Researcher: The target is a cyclin, possibly just one domain of it, from the powdery mildew fungus Erysiphe.

Target sequence: MKVLPFKYELCPAEDLVVLISSMIQELIHTNDNLSAQTNVLTRFHSRTAPGISVPDYLRRLVRHATLTPPLLITIIYYMDRLCLLYPDFTVNSLTIHRFLITACTVACKGLCDAFWSNSIYARVGGIKFHELGLLELDFLYRLDWRIIPHPETLADYYQRLVARTLDYKIEPEEIKKA

Starting minibinder: QKLYLSEKERKKRRKKYLIEFLLEYSSGDIEKVLKYLEKIKEFLRDFGFDLFEIFWEIRKFKKKK

A model of the two together, with the target as the first chain:
């Protein structure tokens, strides 16, 4: 059991990648079995499942798209909202990579003062520049441009993410005096 | 669900985001500009923008260059 910081901003990015990848891989396992029976295509669908694993793809985004711990949790917030708003949106092996690069791009532009160009995001994500643009607009439309979560919302998602496993726990809140 | 930003600030951020997006995808190719605008016109209408307003805002940014 590993103890993580109380504040999500201080959580090591790699620990979040492990937690998020585990959650996503469980979703993909469940939904790949179901999607054969109820598959509705969205712009997030690729023709075939990409060869790169979810954890390796997230590591690529952390390293090359500067995806920080708050941004990683924001992506989960977006995923949860899309799944609630659009029952036809399914997280599976055919949709997850295009979702992740799109969510990464939107999170960076929404929450950061500085971010990369779409040519860089597209290159990092392994998709065409034009296709990223279409994904980005579709994504913003579906979220009604509500892309900046309250910090308390991110803290809640962090707590809930860690609570899914016995491998991690969050340290109690520490009160420090100056 | 409680909103983090005021409606006025949200509209300002949406407009800035969209203008920067359009400028990035329109540079150097008029046919790409027209193609993107056609693809997003329903989207712009849903947020209360029209094509003439967006073209005007893009022209102001291009004139600053």
């Amino acid at each position: 059991m590993k103890v993580l910081p109380f504040k999500y901003e201080l959580c090591p990015a790699e620990d979040l990648v492990v937690l998020i990848s585990s959650m996503i891989q469980e979703l993909i396992h469940t939904n790949d079995n179901l999607s054969a029976q109820t598959n509705v295509l969205t712009r997030f669908h690729s023709r075939t499942a990409p060869g790169i694993s979810v954890p390796d793809y997230l590591r690529r985004l952390v390293r090359h798209a500067t995806l920080t711990p708050p941004l990683l949790i924001t992506i989960i917030y977006y995923m949860d909202r899309l799944c609630l708003l659009y029952p036809d949106f399914t997280v599976n092996s055919l949709t997850i990579h295009r979702f992740l690069i799109t969510a990464c791009t939107v999170a960076c532009k929404g929450l950061c003062d500085a971010f990369w160009s779409n040519s860089i995001y597209a290159r990092v994500g392994g998709i065409k520049f034009h296709e990223l643009g279409l994904l980005e607009l579709d994504f913003l439309y579906r979220l009604d441009w509500r892309i900046i979560p309250h910090p308390e919302t991110l803290a809640d998602y962090y707590q809930r993410l860690v609570a899914r496993t016995l491998d991690y726990k969050i340290e109690p809140e520490e009160i420090k005096k100056a | 669900q409680k909103l983090y930003l005021s409606e006025k600030e949200r509209k300002k951020r949406r407009k800035k985001y969209l203008i920067e997006f359009l400028l990035e995808y329109s540079s150097g190719d008029i046919e790409k500009v027209l193609k993107y605008l056609e693809k997003i016109k329903e989207f712009l209408r849903d947020f209360g923008f029209d094509l003439f307003e967006i073209f005007w805002e893009i022209r102001k940014f291009k004139k600053k260059k």

Where is the site?

Modeller: It spans several target helices and neighbouring loops. The binder has 65 residues; every higher-numbered residue we discuss is the target's, and the rest are the binder's. All structures and binding outcomes here are computed, not measured.

Researcher: The first round is Y17H+Y25R, both in helix 1. Tyr17 lies against Lys109, Leu140 and Trp145 and hydrogen-bonds to Glu136; Tyr25 bonds to Asn118 and nearby backbone. True or false: this favors binding.

Modeller: False; predicted binding is far worse, with no reliable pose. Histidine may be too short to replace Tyr17, though either mutation could be responsible.

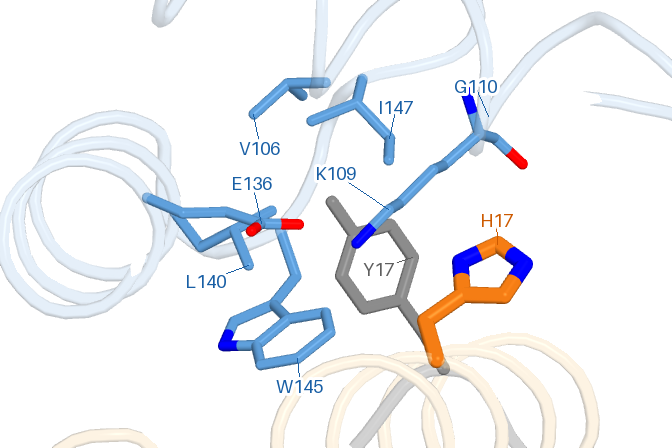
Y17H near Lys109, Glu136 and Trp145, with the old side chain gray, the new one orange and target residues blue. The close-ups each come from a single predicted structure, whose polar contacts are dashed; the discussion ignores those that don't recur across predictions.

Researcher: In helix 1, Leu18 touches Trp145, and Glu24 bonds to Asn118's backbone. Does L18V+E24L improve affinity?

Modeller: No, predicted affinity is much poorer, and the placement is uncertain. Leucine cannot make that side-chain bond, and valine suits helices less well; both may matter.

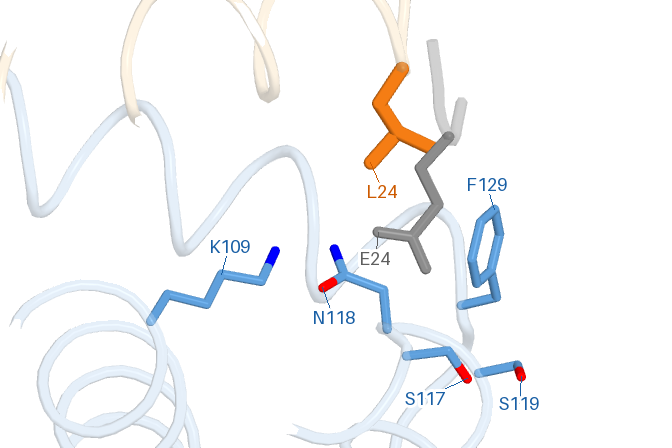
E24L near Lys109 and Asn118.

Researcher: Y17V+F43I changes Tyr17 and helix 2's Phe43, which rests on Tyr141. Does it hurt or help?

Modeller: It hurts badly in the prediction, leaving no dependable pose. Short, branched side chains probably cannot cover what the rings did.

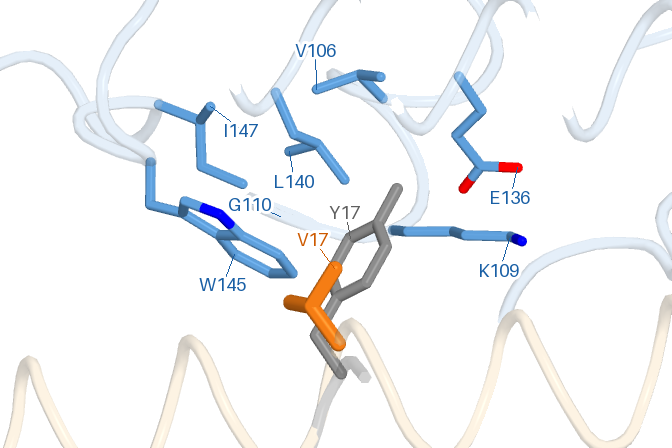
Y17V near Glu136, Leu140 and Trp145.

Researcher: Gln1, in the N-terminal loop, has no lasting contact; helix 1's Phe21 lies on Gly133, Glu136 and Leu137. Would Q1L+F21W be a step backward?

Modeller: No, a predicted step forward, making this the best design so far. Leu1 reaches Pro70, Leu71 and Leu111, and Lys2 now bonds with Leu111's backbone and Asp113. Trp21 keeps the packing and adds hydrogen bonds to Glu136 and Gly133's backbone, having a ring NH that phenylalanine lacks. Both plausibly contribute.

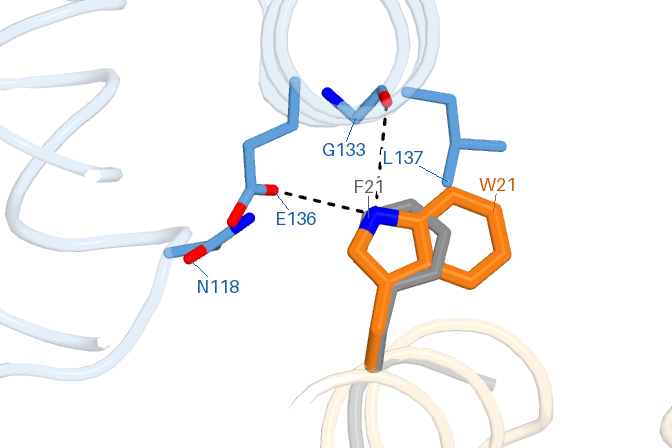
F21W near Gly133, Glu136 and Leu137.

Researcher: Helix 1's Arg14 bonds to Trp145's backbone but sits near positive Arg146; loop residue Phe49 also touches Trp145. True or false: R14L+F49W favors binding over that design.

Modeller: False; predicted binding is about unchanged, so we keep neither. Leu14 meets Ile147, while Trp49 only grazes Trp145. Relief from charge repulsion may offset the lost bond.

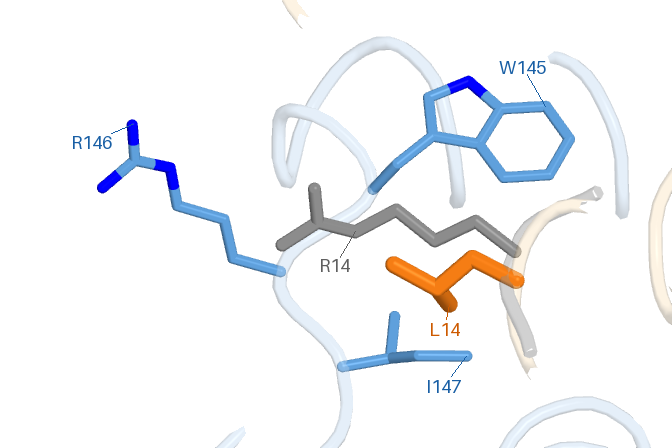
R14L near Trp145, Arg146 and Ile147.

Researcher: L1Q+E24A changes Leu1, on its hydrophobic patch, and Glu24, which now also forms a salt bridge with Lys109. Does affinity improve?

Modeller: No, it is predicted to be poorer. Gln1 leaves the patch and Ala24 merely brushes Phe129. Losing either the packing or the charge pair could explain it.

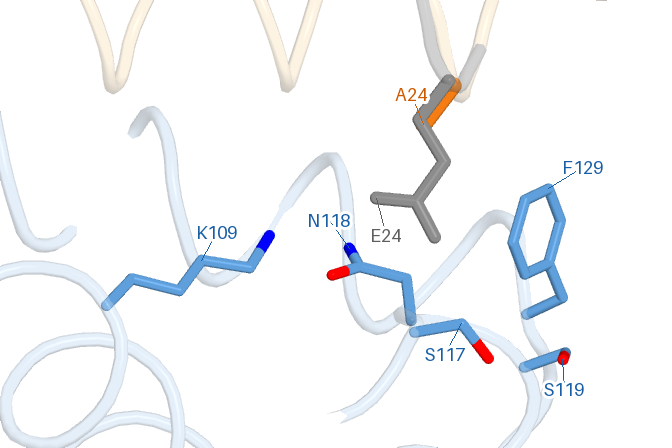
E24A near Lys109, Asn118 and Phe129.

Researcher: Loop residue Leu3 nestles against Leu111, Pro149, Pro151 and Leu154; helix 1's Glu20 grazes Phe115. Does L3Q+E20N hurt or help?

Modeller: Neither, by prediction, so it is set aside. Gln3 loses its contacts and Asn20 stays marginal. The contacts don't explain why this costs so little.

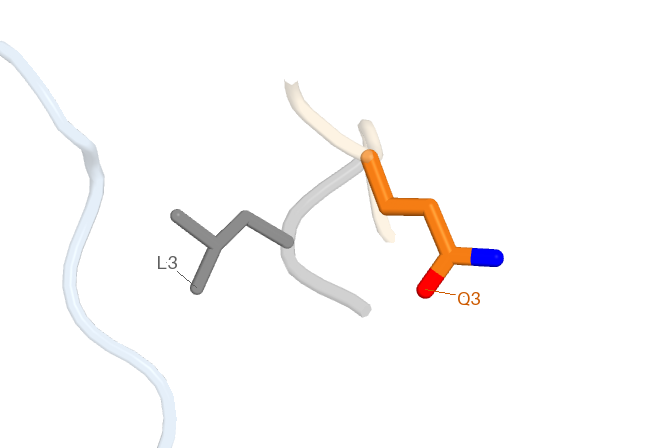
L3Q, with no target residue close enough to draw.

Researcher: Tyr17 and Trp21 both pack against and hydrogen-bond to Glu136. Would Y17D+W21T be a step backward?

Modeller: Yes, modelled binding worsens sharply, with no trustworthy pose. Removing both rings probably hollows out the interface, and aspartate may repel Glu136.

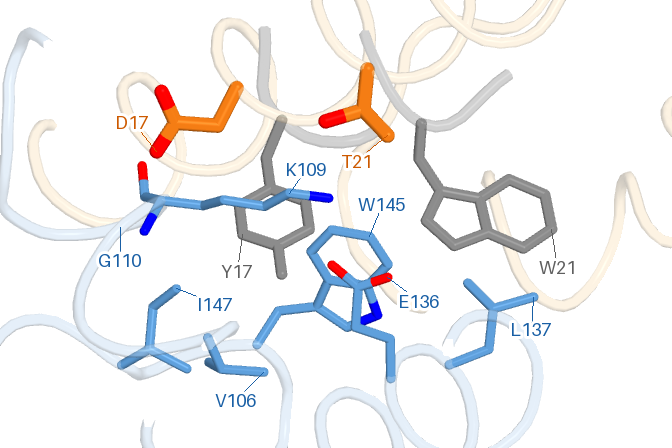
Y17D+W21T near Glu136, Leu137 and Trp145.

Researcher: Glu24 pairs with Lys109; helix 2's Phe47 lies on Tyr141, Asp144 and Trp145. True or false: E24D+F47Y favors binding.

Modeller: False; predicted binding weakens. Tyr47 adds a hydrogen bond to Asp144, but Asp24 keeps only its bond to Asn118. Aspartate has the same charge, yet seems too short to reach Lys109.

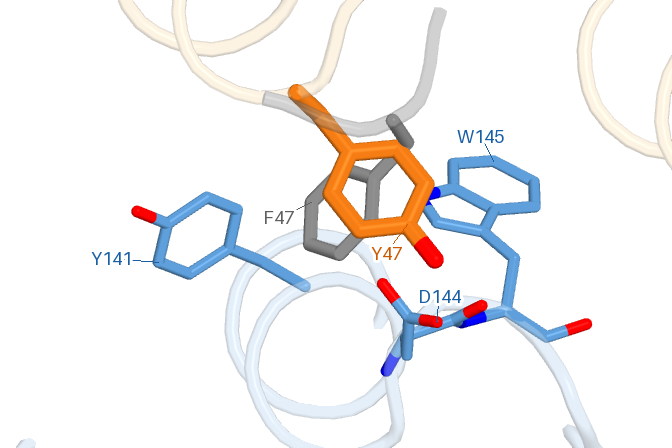
F47Y near Tyr141, Asp144 and Trp145.

Researcher: Leu3 sits by Pro149 and Pro151, and Tyr25 covers Asn118, Phe129 and Gly133. Does L3W+Y25L improve affinity?

Modeller: No, expected affinity is far poorer, and no pose is convincing. Tryptophan may crowd the prolines, and leucine lacks a hydrogen-bonding side chain.

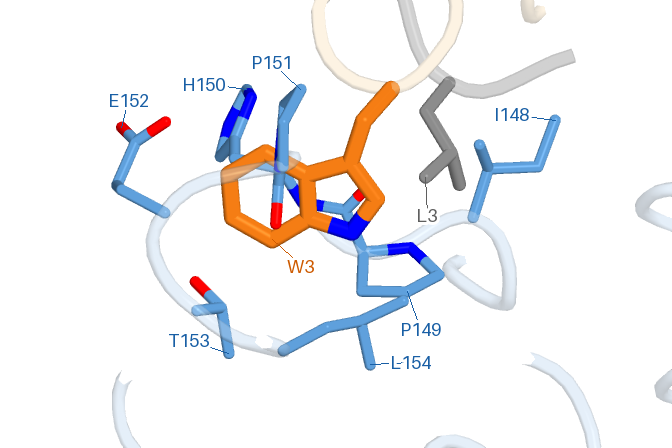
L3W near Pro149, Pro151 and Leu154.

Researcher: At those same positions, does L3F+Y25N hurt or help?

Modeller: It hurts predicted binding. Phe3 keeps leucine's contacts and adds Pro70, but Asn25 hardly reaches Asn118 or Gly133. Asparagine may be too short to make replacement contacts.

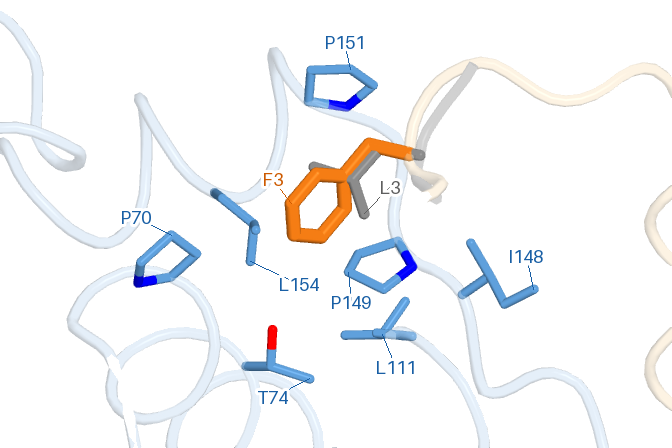
L3F near Pro70, Leu111 and Pro151.

Researcher: R13H+Y25Q changes Tyr25 together with helix 1's Arg13, which bonds to Gly110's backbone. Is that a step backward?

Modeller: No, a predicted advance, and it becomes the best design so far. His13 keeps the bond and also packs against Gly110. Gln25 trades tyrosine's contacts for a hydrogen bond to His130, perhaps because it reaches farther than asparagine. The credit can't be divided.

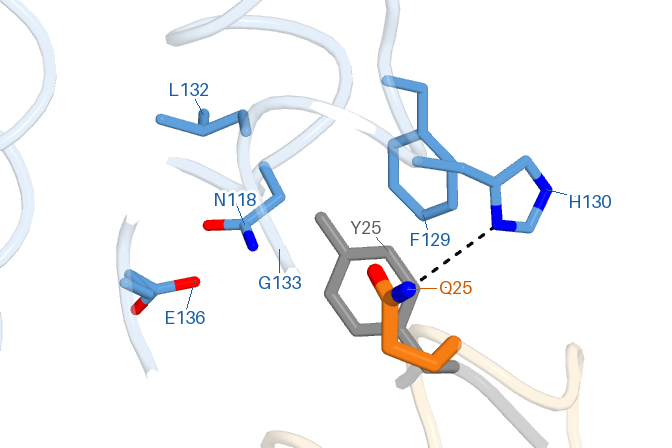
Y25Q near Asn118, Phe129 and His130.

Researcher: Glu20 grazes Phe115, and helix 2's Asp46 hydrogen-bonds to Tyr141. True or false: E20N+D46K favors binding.

Modeller: True; the predicted gain is large, and we carry both forward. Lys46 packs against Tyr141 and forms a salt bridge with Asp144, while Asn20 remains marginal. Offering that acid a positive neighbour instead of a negative one is the likelier cause, though it isn't isolated.

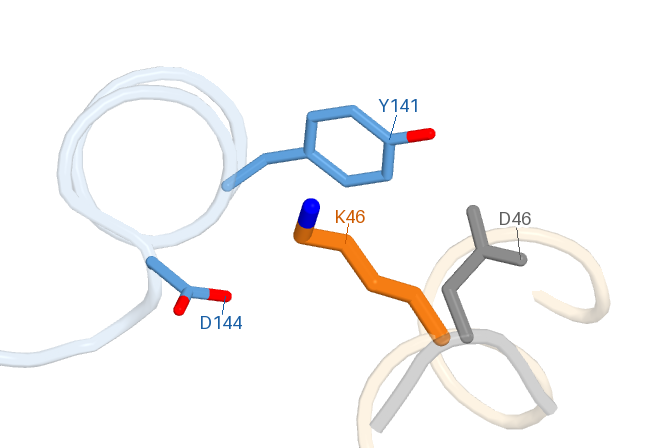
D46K near Tyr141 and Asp144.

Researcher: Leu18 now only brushes Trp145, while Glu24 holds Lys109 and Asn118. Does L18Y+E24R improve affinity?

Modeller: No, computed affinity is much poorer. Tyr18 settles on Trp145, but Arg24 has no stable contact, probably because Lys109 repels it.

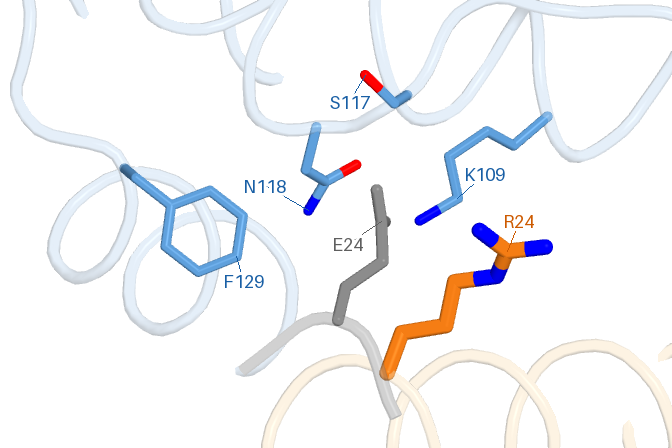
E24R near Lys109 and Asn118.

Researcher: Loop residue Lys2 pairs backbones with Leu111; helix 2's Tyr36 bonds to His130. Does K2R+Y36E hurt or help?

Modeller: Neither; predicted binding is similar, so the best design so far stays. Arg2 adds backbone bonds at Gly110 and Cys112 and a salt bridge with Asp113, while Glu36 lets go of His130. These may cancel.

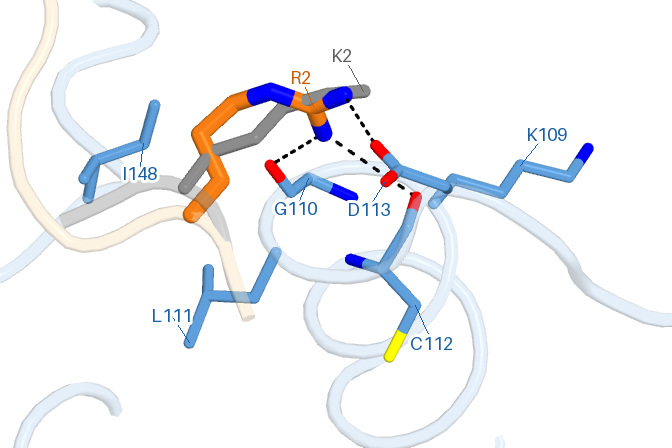
K2R near Gly110, Leu111 and Asp113.

Researcher: In helix 2, Tyr36 holds His130 and Ile40 touches Leu137. Would Y36T+I40F be a step backward?

Modeller: Yes, a large one in the prediction. Thr36 loses His130. Phe40 adds Leu134, but Phe43 comes off Leu140 and Trp145, so the extra bulk may disturb the helix's fit.

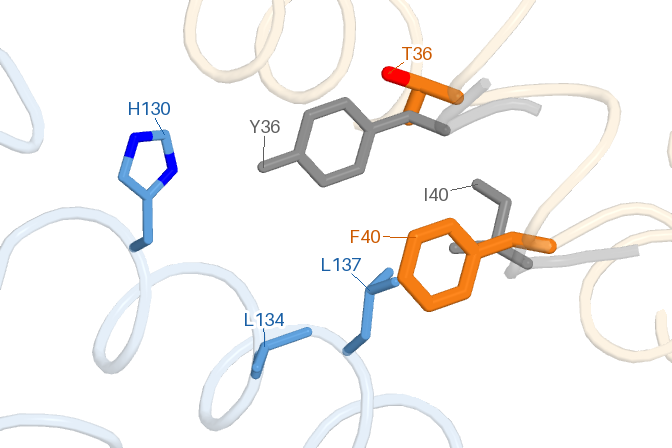
Y36T+I40F near His130, Leu134 and Leu137.

Researcher: Gln25 lies against His130, and Phe49 against Trp145. True or false: Q25E+F49P favors binding.

Modeller: False; predicted binding falls steeply. Glu25 still bonds to His130, but Pro49 leaves Trp145, and Phe43 again loses Leu140 and Trp145. Proline may distort the loop, though the new charge could also matter.

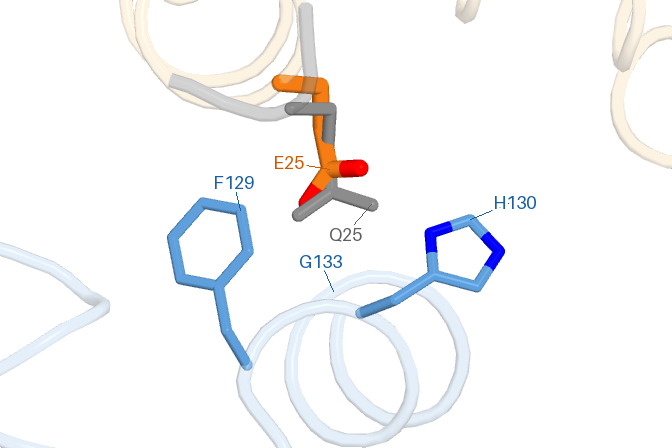
Q25E near Phe129, His130 and Gly133.

Researcher: Loop residue Leu5 touches Ile148; Phe43 spans Leu137, Leu140, Tyr141 and Trp145. Does L5K+F43I improve affinity?

Modeller: No, predicted affinity is poorer. Lys5 still touches Ile148, but Ile43 misses Leu140 and Trp145, suggesting this hydrophobic surface needs the ring's reach.

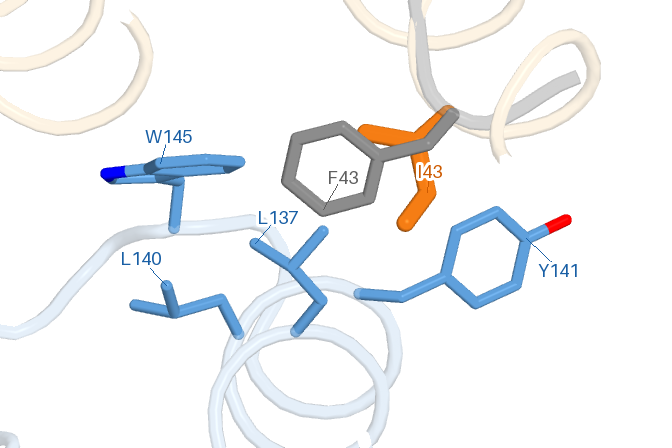
F43I near Leu137, Leu140, Tyr141 and Trp145.

Researcher: Which design is best overall?

Modeller: The one carrying Q1L+R13H+E20N+F21W+Y25Q+D46K, predicted to bind far better than the start, with a confidently modelled interface.

Final sequence: LKLYLSEKERKKHRKKYLINWLLEQSSGDIEKVLKYLEKIKEFLRKFGFDLFEIFWEIRKFKKKK

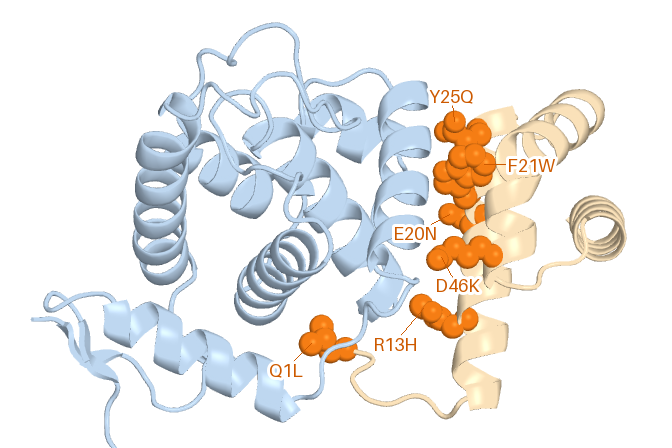
The final complex, with the target pale blue, the binder pale orange and side chains that differ from the start as orange spheres.

Researcher: What does this target want from a binder?

Modeller: Mutations came in pairs, so single-position lessons are inferences. The predictions favor an aromatic core: Tyr17 and Trp21, which pack while hydrogen-bonding near Glu136, and Phe43, Phe47 and Phe49 around Trp145. They favor complementary charges with enough reach, Glu24 for Lys109 and Lys46 for Asp144. At the edges, they favor Leu1 against Pro70 and Leu111, His13 at Gly110, and neutral, polar Gln25 by His130.

They disfavor shrinking the rings at 17, 21 or 43, replacing Glu24 with something shorter, uncharged or positive, adding bulk at 40, and putting proline at 49.